# Reading a minibinder's interface with a Rhodobacterales Tat signal domain protein

An aspartate, charged among leucine-rich strands, marks this site on a Tat pathway signal sequence domain protein from Rhodobacterales. The binder is a 69-residue miniprotein. All structures here are computer models, and all binding effects are predicted from them rather than measured.

Target sequence: MTKAVQNLVRAVLLALPPIAGAGLASAEDTQGAGGVTIELSSAVNQDHGCLLSFVVENAHPADIGGAVYETVLFGAQGEVALLTLLDFQDLPAGRPRVRQFKFAGLACNRISRILINGVQDCAYPGDLADACLSGLTLRSRLETELIG

Starting binder: MPRKVKIEQTKTLPNGKTFTVTGTYYIESDIMVVWFESENFDDPEVVEALKKALREALAIMREERRRHQ

Backbone model:
Amino acid sequence: MTKAVQNLVRAVLLALPPIAGAGLASAEDTQGAGGVTIELSSAVNQDHGCLLSFVVENAHPADIGGAVYETVLFGAQGEVALLTLLDFQDLPAGRPRVRQFKFAGLACNRISRILINGVQDCAYPGDLADACLSGLTLRSRLETELIG
Amino acid sequence: MPRKVKIEQTKTLPNGKTFTVTGTYYIESDIMVVWFESENFDDPEVVEALKKALREALAIMREERRRHQ
């Protein structure tokens, strides 16, 4: 093939490729190196305590062997009510997990906000430092805010 | 009714005050949590002592989970 024919073919092929789909796939692939998503899914009063349920998904390419977050619960007036370590355990790549925590002596309506304050432990085998913080997304299905 | 293992560890802080760290492991549901209640965190040495106590309580609760799995 001559250079002149290749130049014309390249111009036509560049006009025809499904670049928009490839561009979106490339954006998704970049986003797919993303992070942990933690969603506060429910808060249920049980036996003089509050059961918090989180849906957690690890969008990193490798499994997280263990994830422990330093977490602050705020009281109804915005005061710091307690400091906890939430052990989310293993987070297999690309699979959601439900993790639950029950705080005896604390009614759910006493918790106004939940702050992910830091990472105590993160067992990630890849080269990414701070896999439990890098790309962390926090959501709440409830009036109780989940922030970090 | 649900079976649980509960620990309470009382610690004396460098400022002479005491606090209690609670650890609970609910056996049937495999739910584990450690916490303490605090009114303020304005002394860094106190805060680090509290966080250390939380880590110690978590280690104890993880061992309790392992014994029941």

The binder's third strand pairs with the target's backbone at Leu83 and Leu85, while its helix reaches the target's Glu70 and that aspartate, Asp87. Each design edits the baseline, meaning the best binder so far, and is compared with it.

## The helix face and the paired strand

Does L58D enhance binding to the target? No, it greatly reduces predicted binding. Leu58, on the binder's helix, rests against the target's Val68 and Leu85, and with aspartate there the binder has no reliable placement. Burying a charge against these greasy side chains is probably too costly.

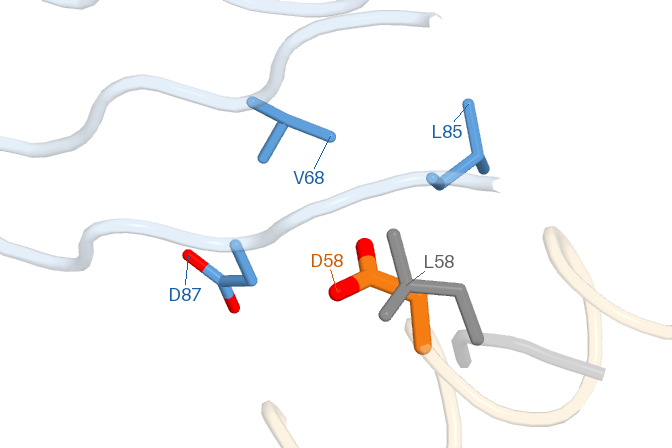
L58D near target Val68, Leu85 and Asp87, with the old side chain gray, the new one orange and target residues blue. The close-ups each come from a single predicted structure, whose polar contacts are dashed; a bond that most other predictions lack is treated as absent in the text.

Are M32L, V34P and W35A together a gain, a loss or a wash? A large predicted loss. These third-strand positions give up their hold on target Asp87, Leu85 and Phe103, respectively, and backbone pairing with target Leu83 also goes. Proline lacks the amide hydrogen used in strand pairing, and alanine cannot cover what tryptophan does, but the blame cannot be divided.

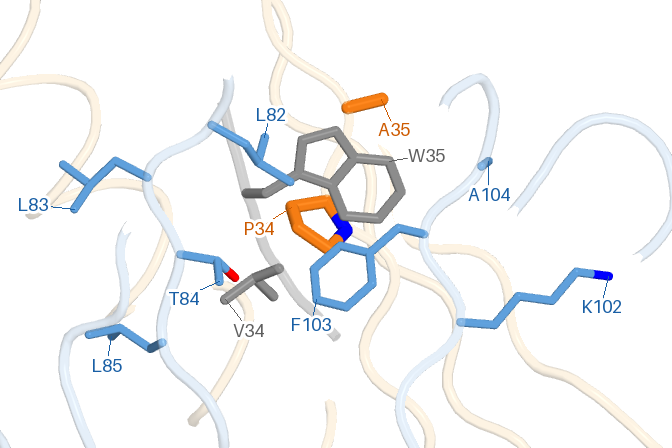
V34P and W35A beside target Leu82 to Leu85 and Lys102 to Ala104.

Is V34I worth making? Probably not; binding is predicted to fall sharply. Isoleucine keeps the backbone hydrogen bond to target Thr84 but loses valine's pairing and packing with target Leu85, and binder Phe36 unpairs from target Leu83. One extra carbon may be enough to pry the strands apart.

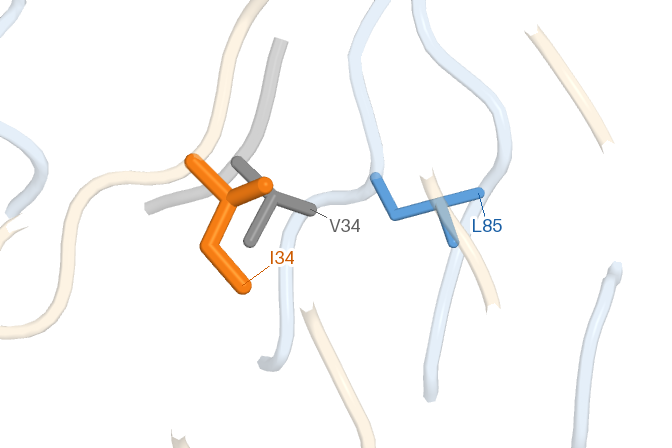
V34I beside target Leu85.

## The helix and the acidic residues

Does K51R make the binder hold the target better? Yes, predicted binding rises greatly, and this design becomes the baseline. Lysine at this helix position lies against target Glu70 and forms a salt bridge, which arginine keeps. Its broad guanidinium group may meet the carboxylate better, though the contacts do not explain so large a gain.

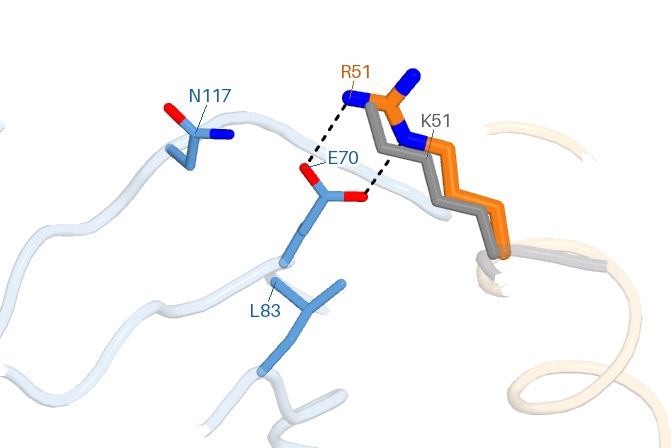
K51R with target Glu70, Leu83 and Asn117.

Would R62H bind more weakly than the baseline, or more strongly? More weakly, by prediction. The helix trades a salt bridge to target Asp87 for a hydrogen bond, and binder Met32 leaves that aspartate too. Histidine, shorter and mostly neutral, is probably a poorer partner for the acid.

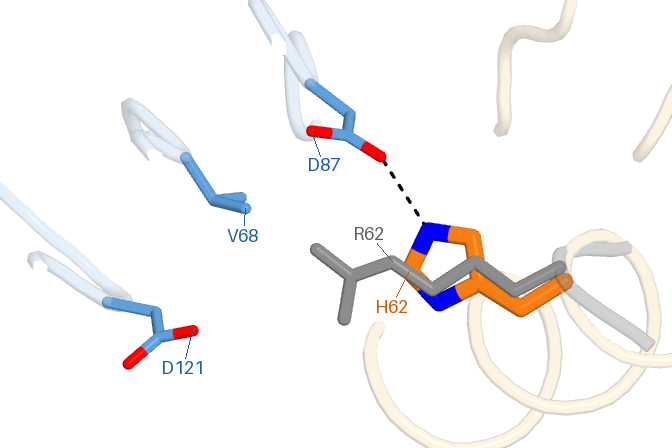
R62H with target Val68, Asp87 and Asp121.

Does combining V33L, R62L and R65W enhance binding? No, computed binding drops steeply. In the baseline, Val33 sits on target Phe101 and Phe103, and both helix arginines form salt bridges to target Asp87. The edited binder finds no dependable position. Stripping the acid of its positive partners is a plausible cause, though leucine may also crowd the strand.

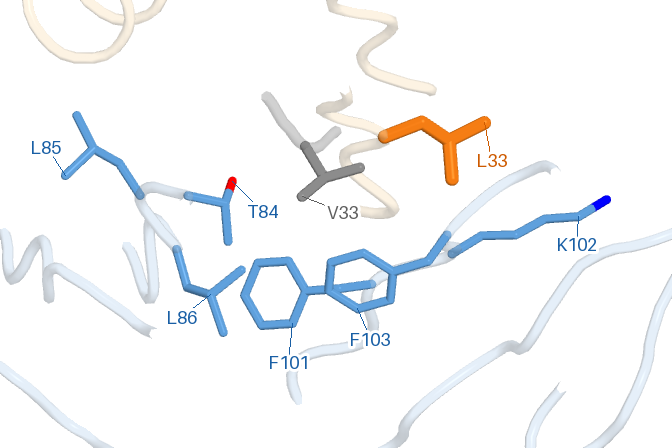
V33L among target Thr84 to Leu86 and Phe101 to Phe103.

## The binder's sheet and adjoining loop

Gain, loss or wash for V34S, F36N and F41P? A heavy loss is predicted. Positions 34 and 36 abandon their pairing with target Leu85 and Leu83, the serine bonding instead to the backbone of target Lys102. In the loop, proline loses phenylalanine's contacts with target Val80 and Leu83. Together, the edits seem to remove the hydrophobic surface that aligns the strand.

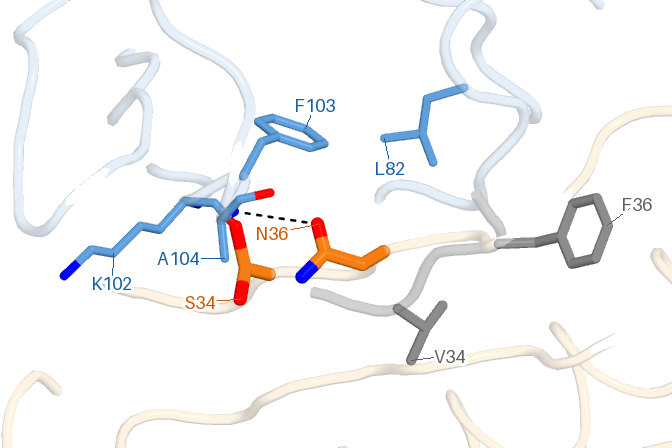
V34S and F36N near target Leu82 and Lys102 to Ala104, with the old binder laid onto the new pose.

Is Y26D worth a try? Not for binding; no real change is expected. Tyr26, on the binder's second strand, leans on target Lys102, whereas aspartate makes no lasting contact despite its complementary charge. Binder Val34 also stops packing against target Leu85, so both contacts appear dispensable here.

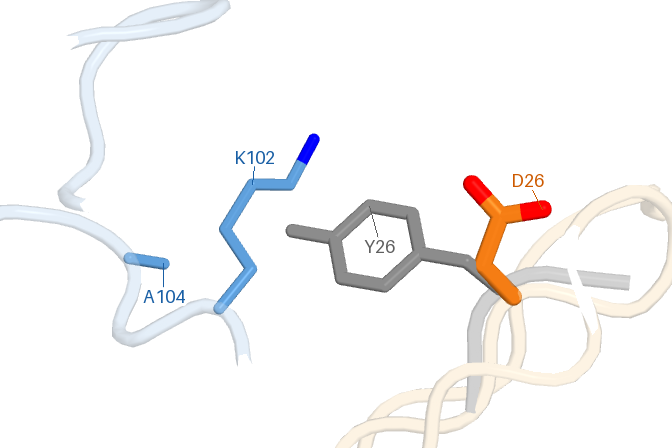
Y26D near target Lys102 and Ala104.

Does F36R make the binder bind better? No, it is predicted to bind worse. Arginine lies against target Leu82 instead of pairing with target Leu83, and binder Val34 loses its pairing with target Leu85. A long, charged side chain seems to unsettle the strand along this hydrophobic stretch.

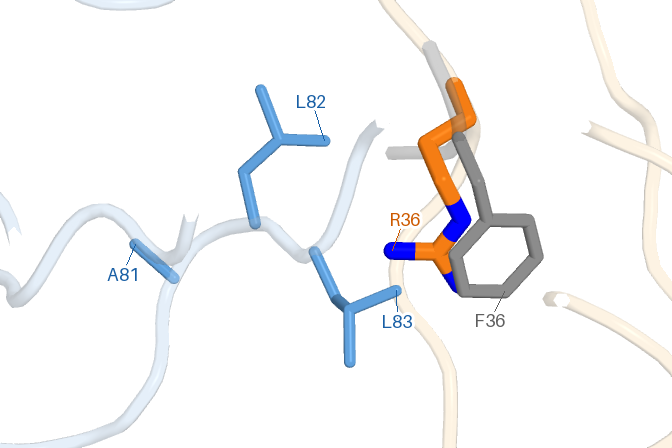
F36R near target Ala81, Leu82 and Leu83, with the old binder laid onto the new pose.

Would M32E, S38W and R65Q weaken binding or strengthen it? Weaken it considerably, the prediction says. The loop's new tryptophan pairs with the backbone of target Ala81 and covers target Leu83, but the binder shifts and unpairs from target Leu85. Positions 32 and 65 both let go of target Asp87. The new contacts apparently cannot make up for the old arrangement.

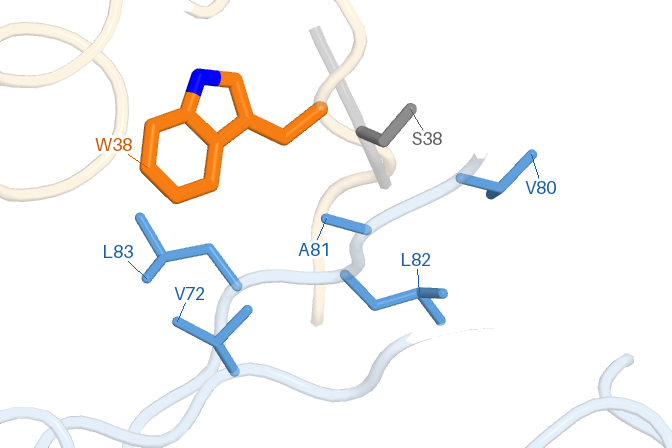
S38W with target Val72 and Val80 to Leu83.

Does F36V enhance binding? Yes, modelled binding improves, and the edit joins K51R in the baseline. Valine keeps the backbone bond to target Leu83 and also nestles against that residue, although binder Val34 no longer packs against target Leu85. A compact hydrophobic residue that favors strands may fit here more easily than a ring.

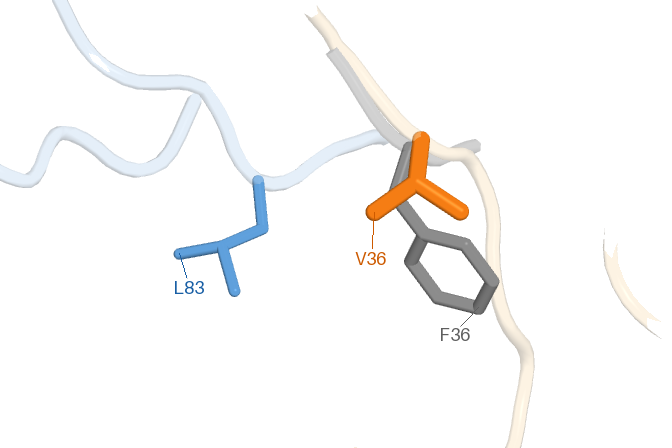
F36V beside target Leu83.

## Around the target's leucines and phenylalanines

Are E37D, F41N and L54F worth making together? Probably not; a steep fall in binding is predicted. In the baseline, Glu37 touches target Leu82, Phe41 covers target Val80 and Leu83, and the helix's Leu54 meets target Leu83 and Leu85. No trustworthy complex emerges after the edits. Lost hydrophobic cover and crowding beneath the helix could each contribute.

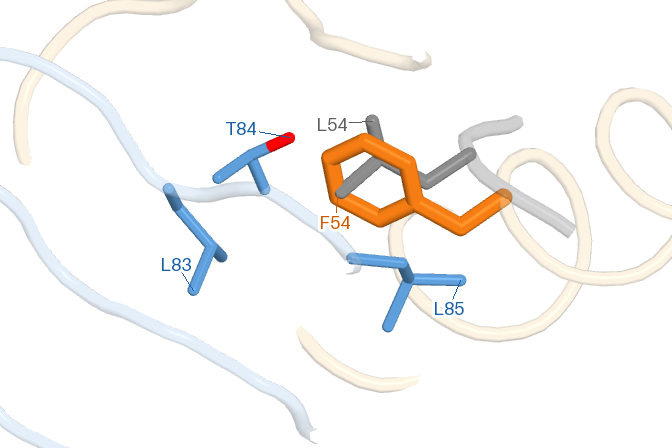
L54F with target Leu83, Thr84 and Leu85.

Do V33M, V36W and R62H improve the binder's grip? No, predicted binding is far worse. The original residues engage the target's two phenylalanines, Leu83 and Asp87, respectively, while the new design cannot be placed with confidence. R62H is unfavorable alone, and two bulkier side chains on the paired strand may compound the harm.

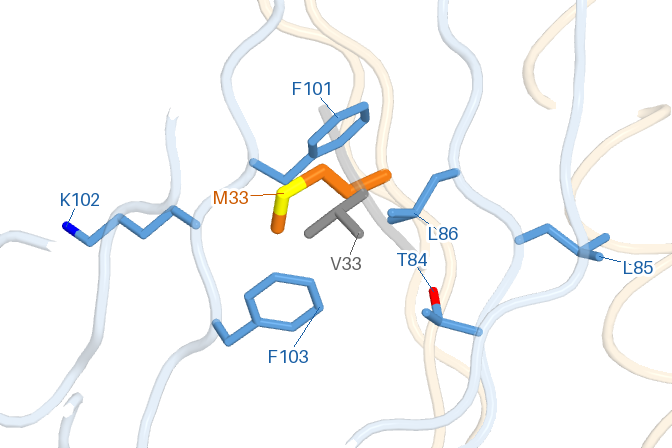
V33M among target Thr84 to Leu86 and Phe101 to Phe103.

Would a design with P2E, T24I and L50A be weaker or stronger? Stronger, by prediction, so all three enter the baseline. Binder position 2, previously without steady contact, gains a salt bridge to target Lys102, whose backbone now bonds to binder Tyr26. On the second strand, position 24 goes from grazing that lysine to grazing target Ala104. On the helix, alanine eases off target Leu83, and binder Leu54 reaches target Thr84. The binder may settle more comfortably, but no single edit can take the credit.

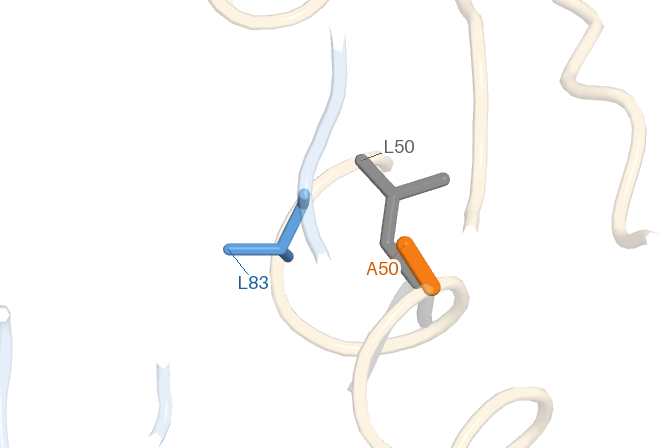
L50A beside target Leu83.

## Along the third strand

Is M32A a gain, a loss or a wash? A predicted wash, so the baseline stands. By now, binder Met32 only brushes target Asp87, Gln100 and Phe101, and alanine brushes just the last. Binder Arg65 loses its hydrogen bond to target Gln89 without evident cost. The methionine seems to contribute little.

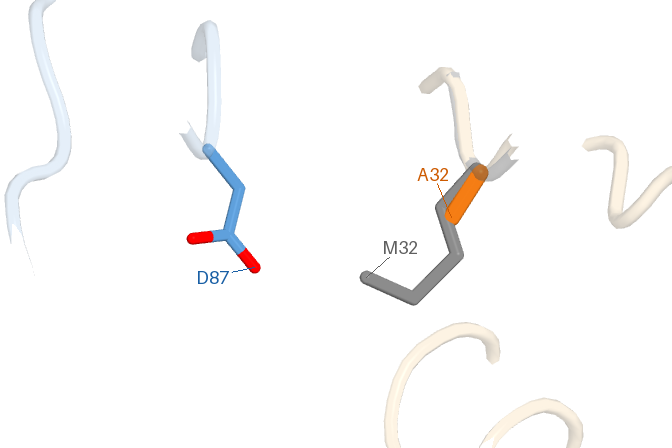
M32A near target Asp87.

Does V33A enhance binding? No, computed binding is essentially unaltered. Alanine still reaches target Phe103, as valine does. Binder Glu2 and Tyr26 lose their polar links to target Lys102, and binder Trp35 slips off target Thr84. That cautions against attributing the earlier three-edit gain to the new salt bridge alone.

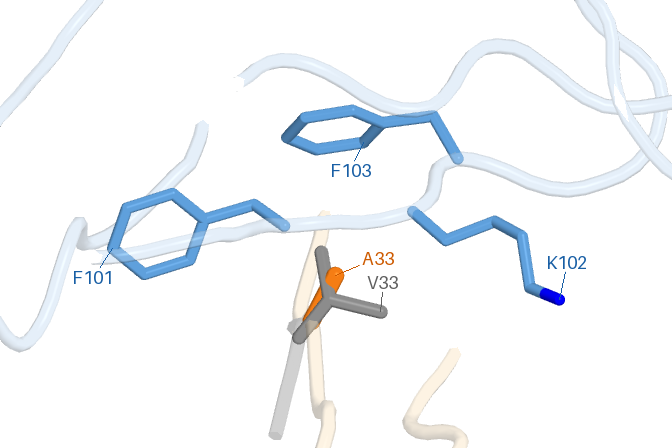
V33A with target Phe101, Lys102 and Phe103.

Is I31F worth it? Not for binding, which is expected to stay level. The ring keeps isoleucine's contact with target Gln100 and exchanges target Phe101 for target Leu51. One hydrophobic contact plausibly stands in for the other.

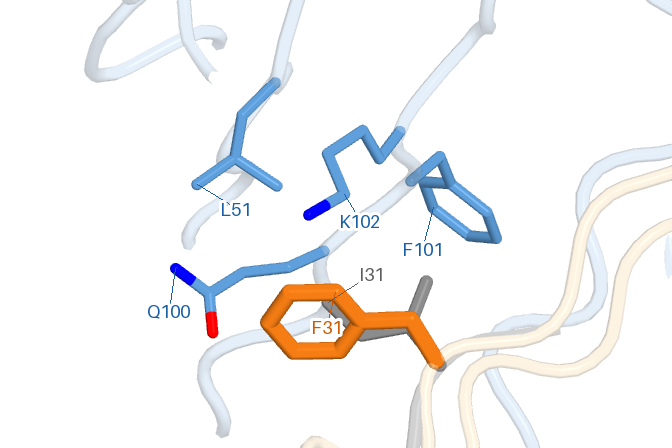
I31F with target Leu51, Gln100, Phe101 and Lys102.

Do I31A, V36F and R51E make the binder bind better? No, predicted binding goes down. Alanine gives up most of the contact with target Gln100 and Phe101. Phenylalanine stays paired with target Leu83 but reverses a favorable edit, and glutamate puts a like charge beside target Glu70 in place of a salt bridge. Repulsion is a likely contributor, though it is not tested alone.

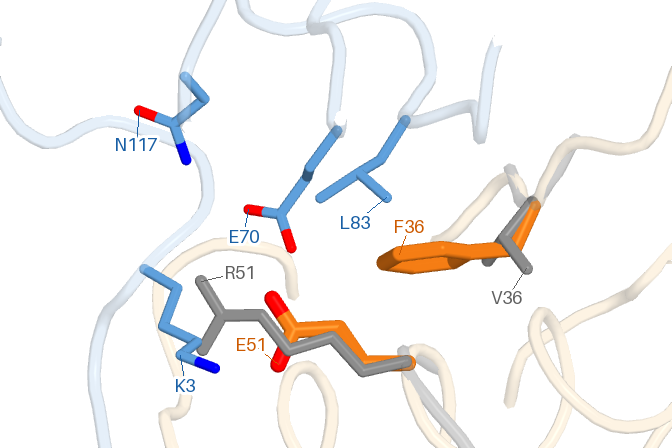
V36F and R51E with target Glu70, Leu83 and Asn117.

Would V36L bind more weakly or more strongly? Probably neither; the predictions are roughly equal, and valine stays. Leucine preserves the backbone bond to target Leu83, while binder Met32 and Arg51 gain packing against target Asp87 and Glu70, respectively. The position seems to accept either modest aliphatic side chain.

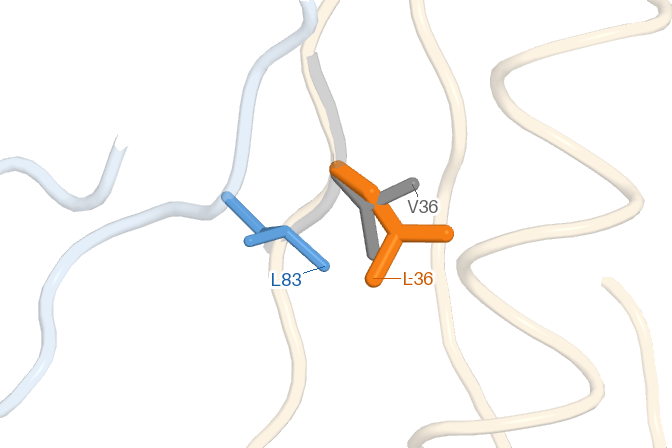
V36L beside target Leu83.

## The whole interface

The best design carries P2E, T24I, F36V, L50A and K51R. It is predicted to bind far better than the start, with a confidently modelled interface.

Its sequence: MERKVKIEQTKTLPNGKTFTVTGIYYIESDIMVVWVESENFDDPEVVEAARKALREALAIMREERRRHQ

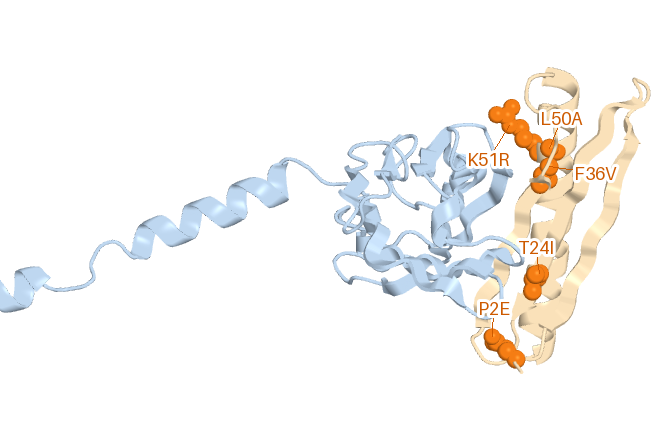
The final complex, with the target pale blue, the binder pale orange and side chains that differ from the start as orange spheres.

What does this target want from a binder? The predictions favor a strand lying closely along the target's Leu83 to Leu85, with valine at binder position 34 and valine or leucine at 36. Around it, binder Trp35, Phe41, Leu54 and Leu58 supply hydrophobic cover, although only Leu58 is tested alone.

On the helix, they favor arginine at 51 facing target Glu70 and at 62 facing target Asp87. Binder Arg65 may help as well, but it changes only alongside other edits. Binder positions 26, 31, 32 and 33 are more forgiving, each accepting a single replacement with little predicted effect.

The predictions argue against charge at binder positions 36 and 58, even slightly more bulk at 34, and combinations that buy new contacts by pulling the paired strands apart.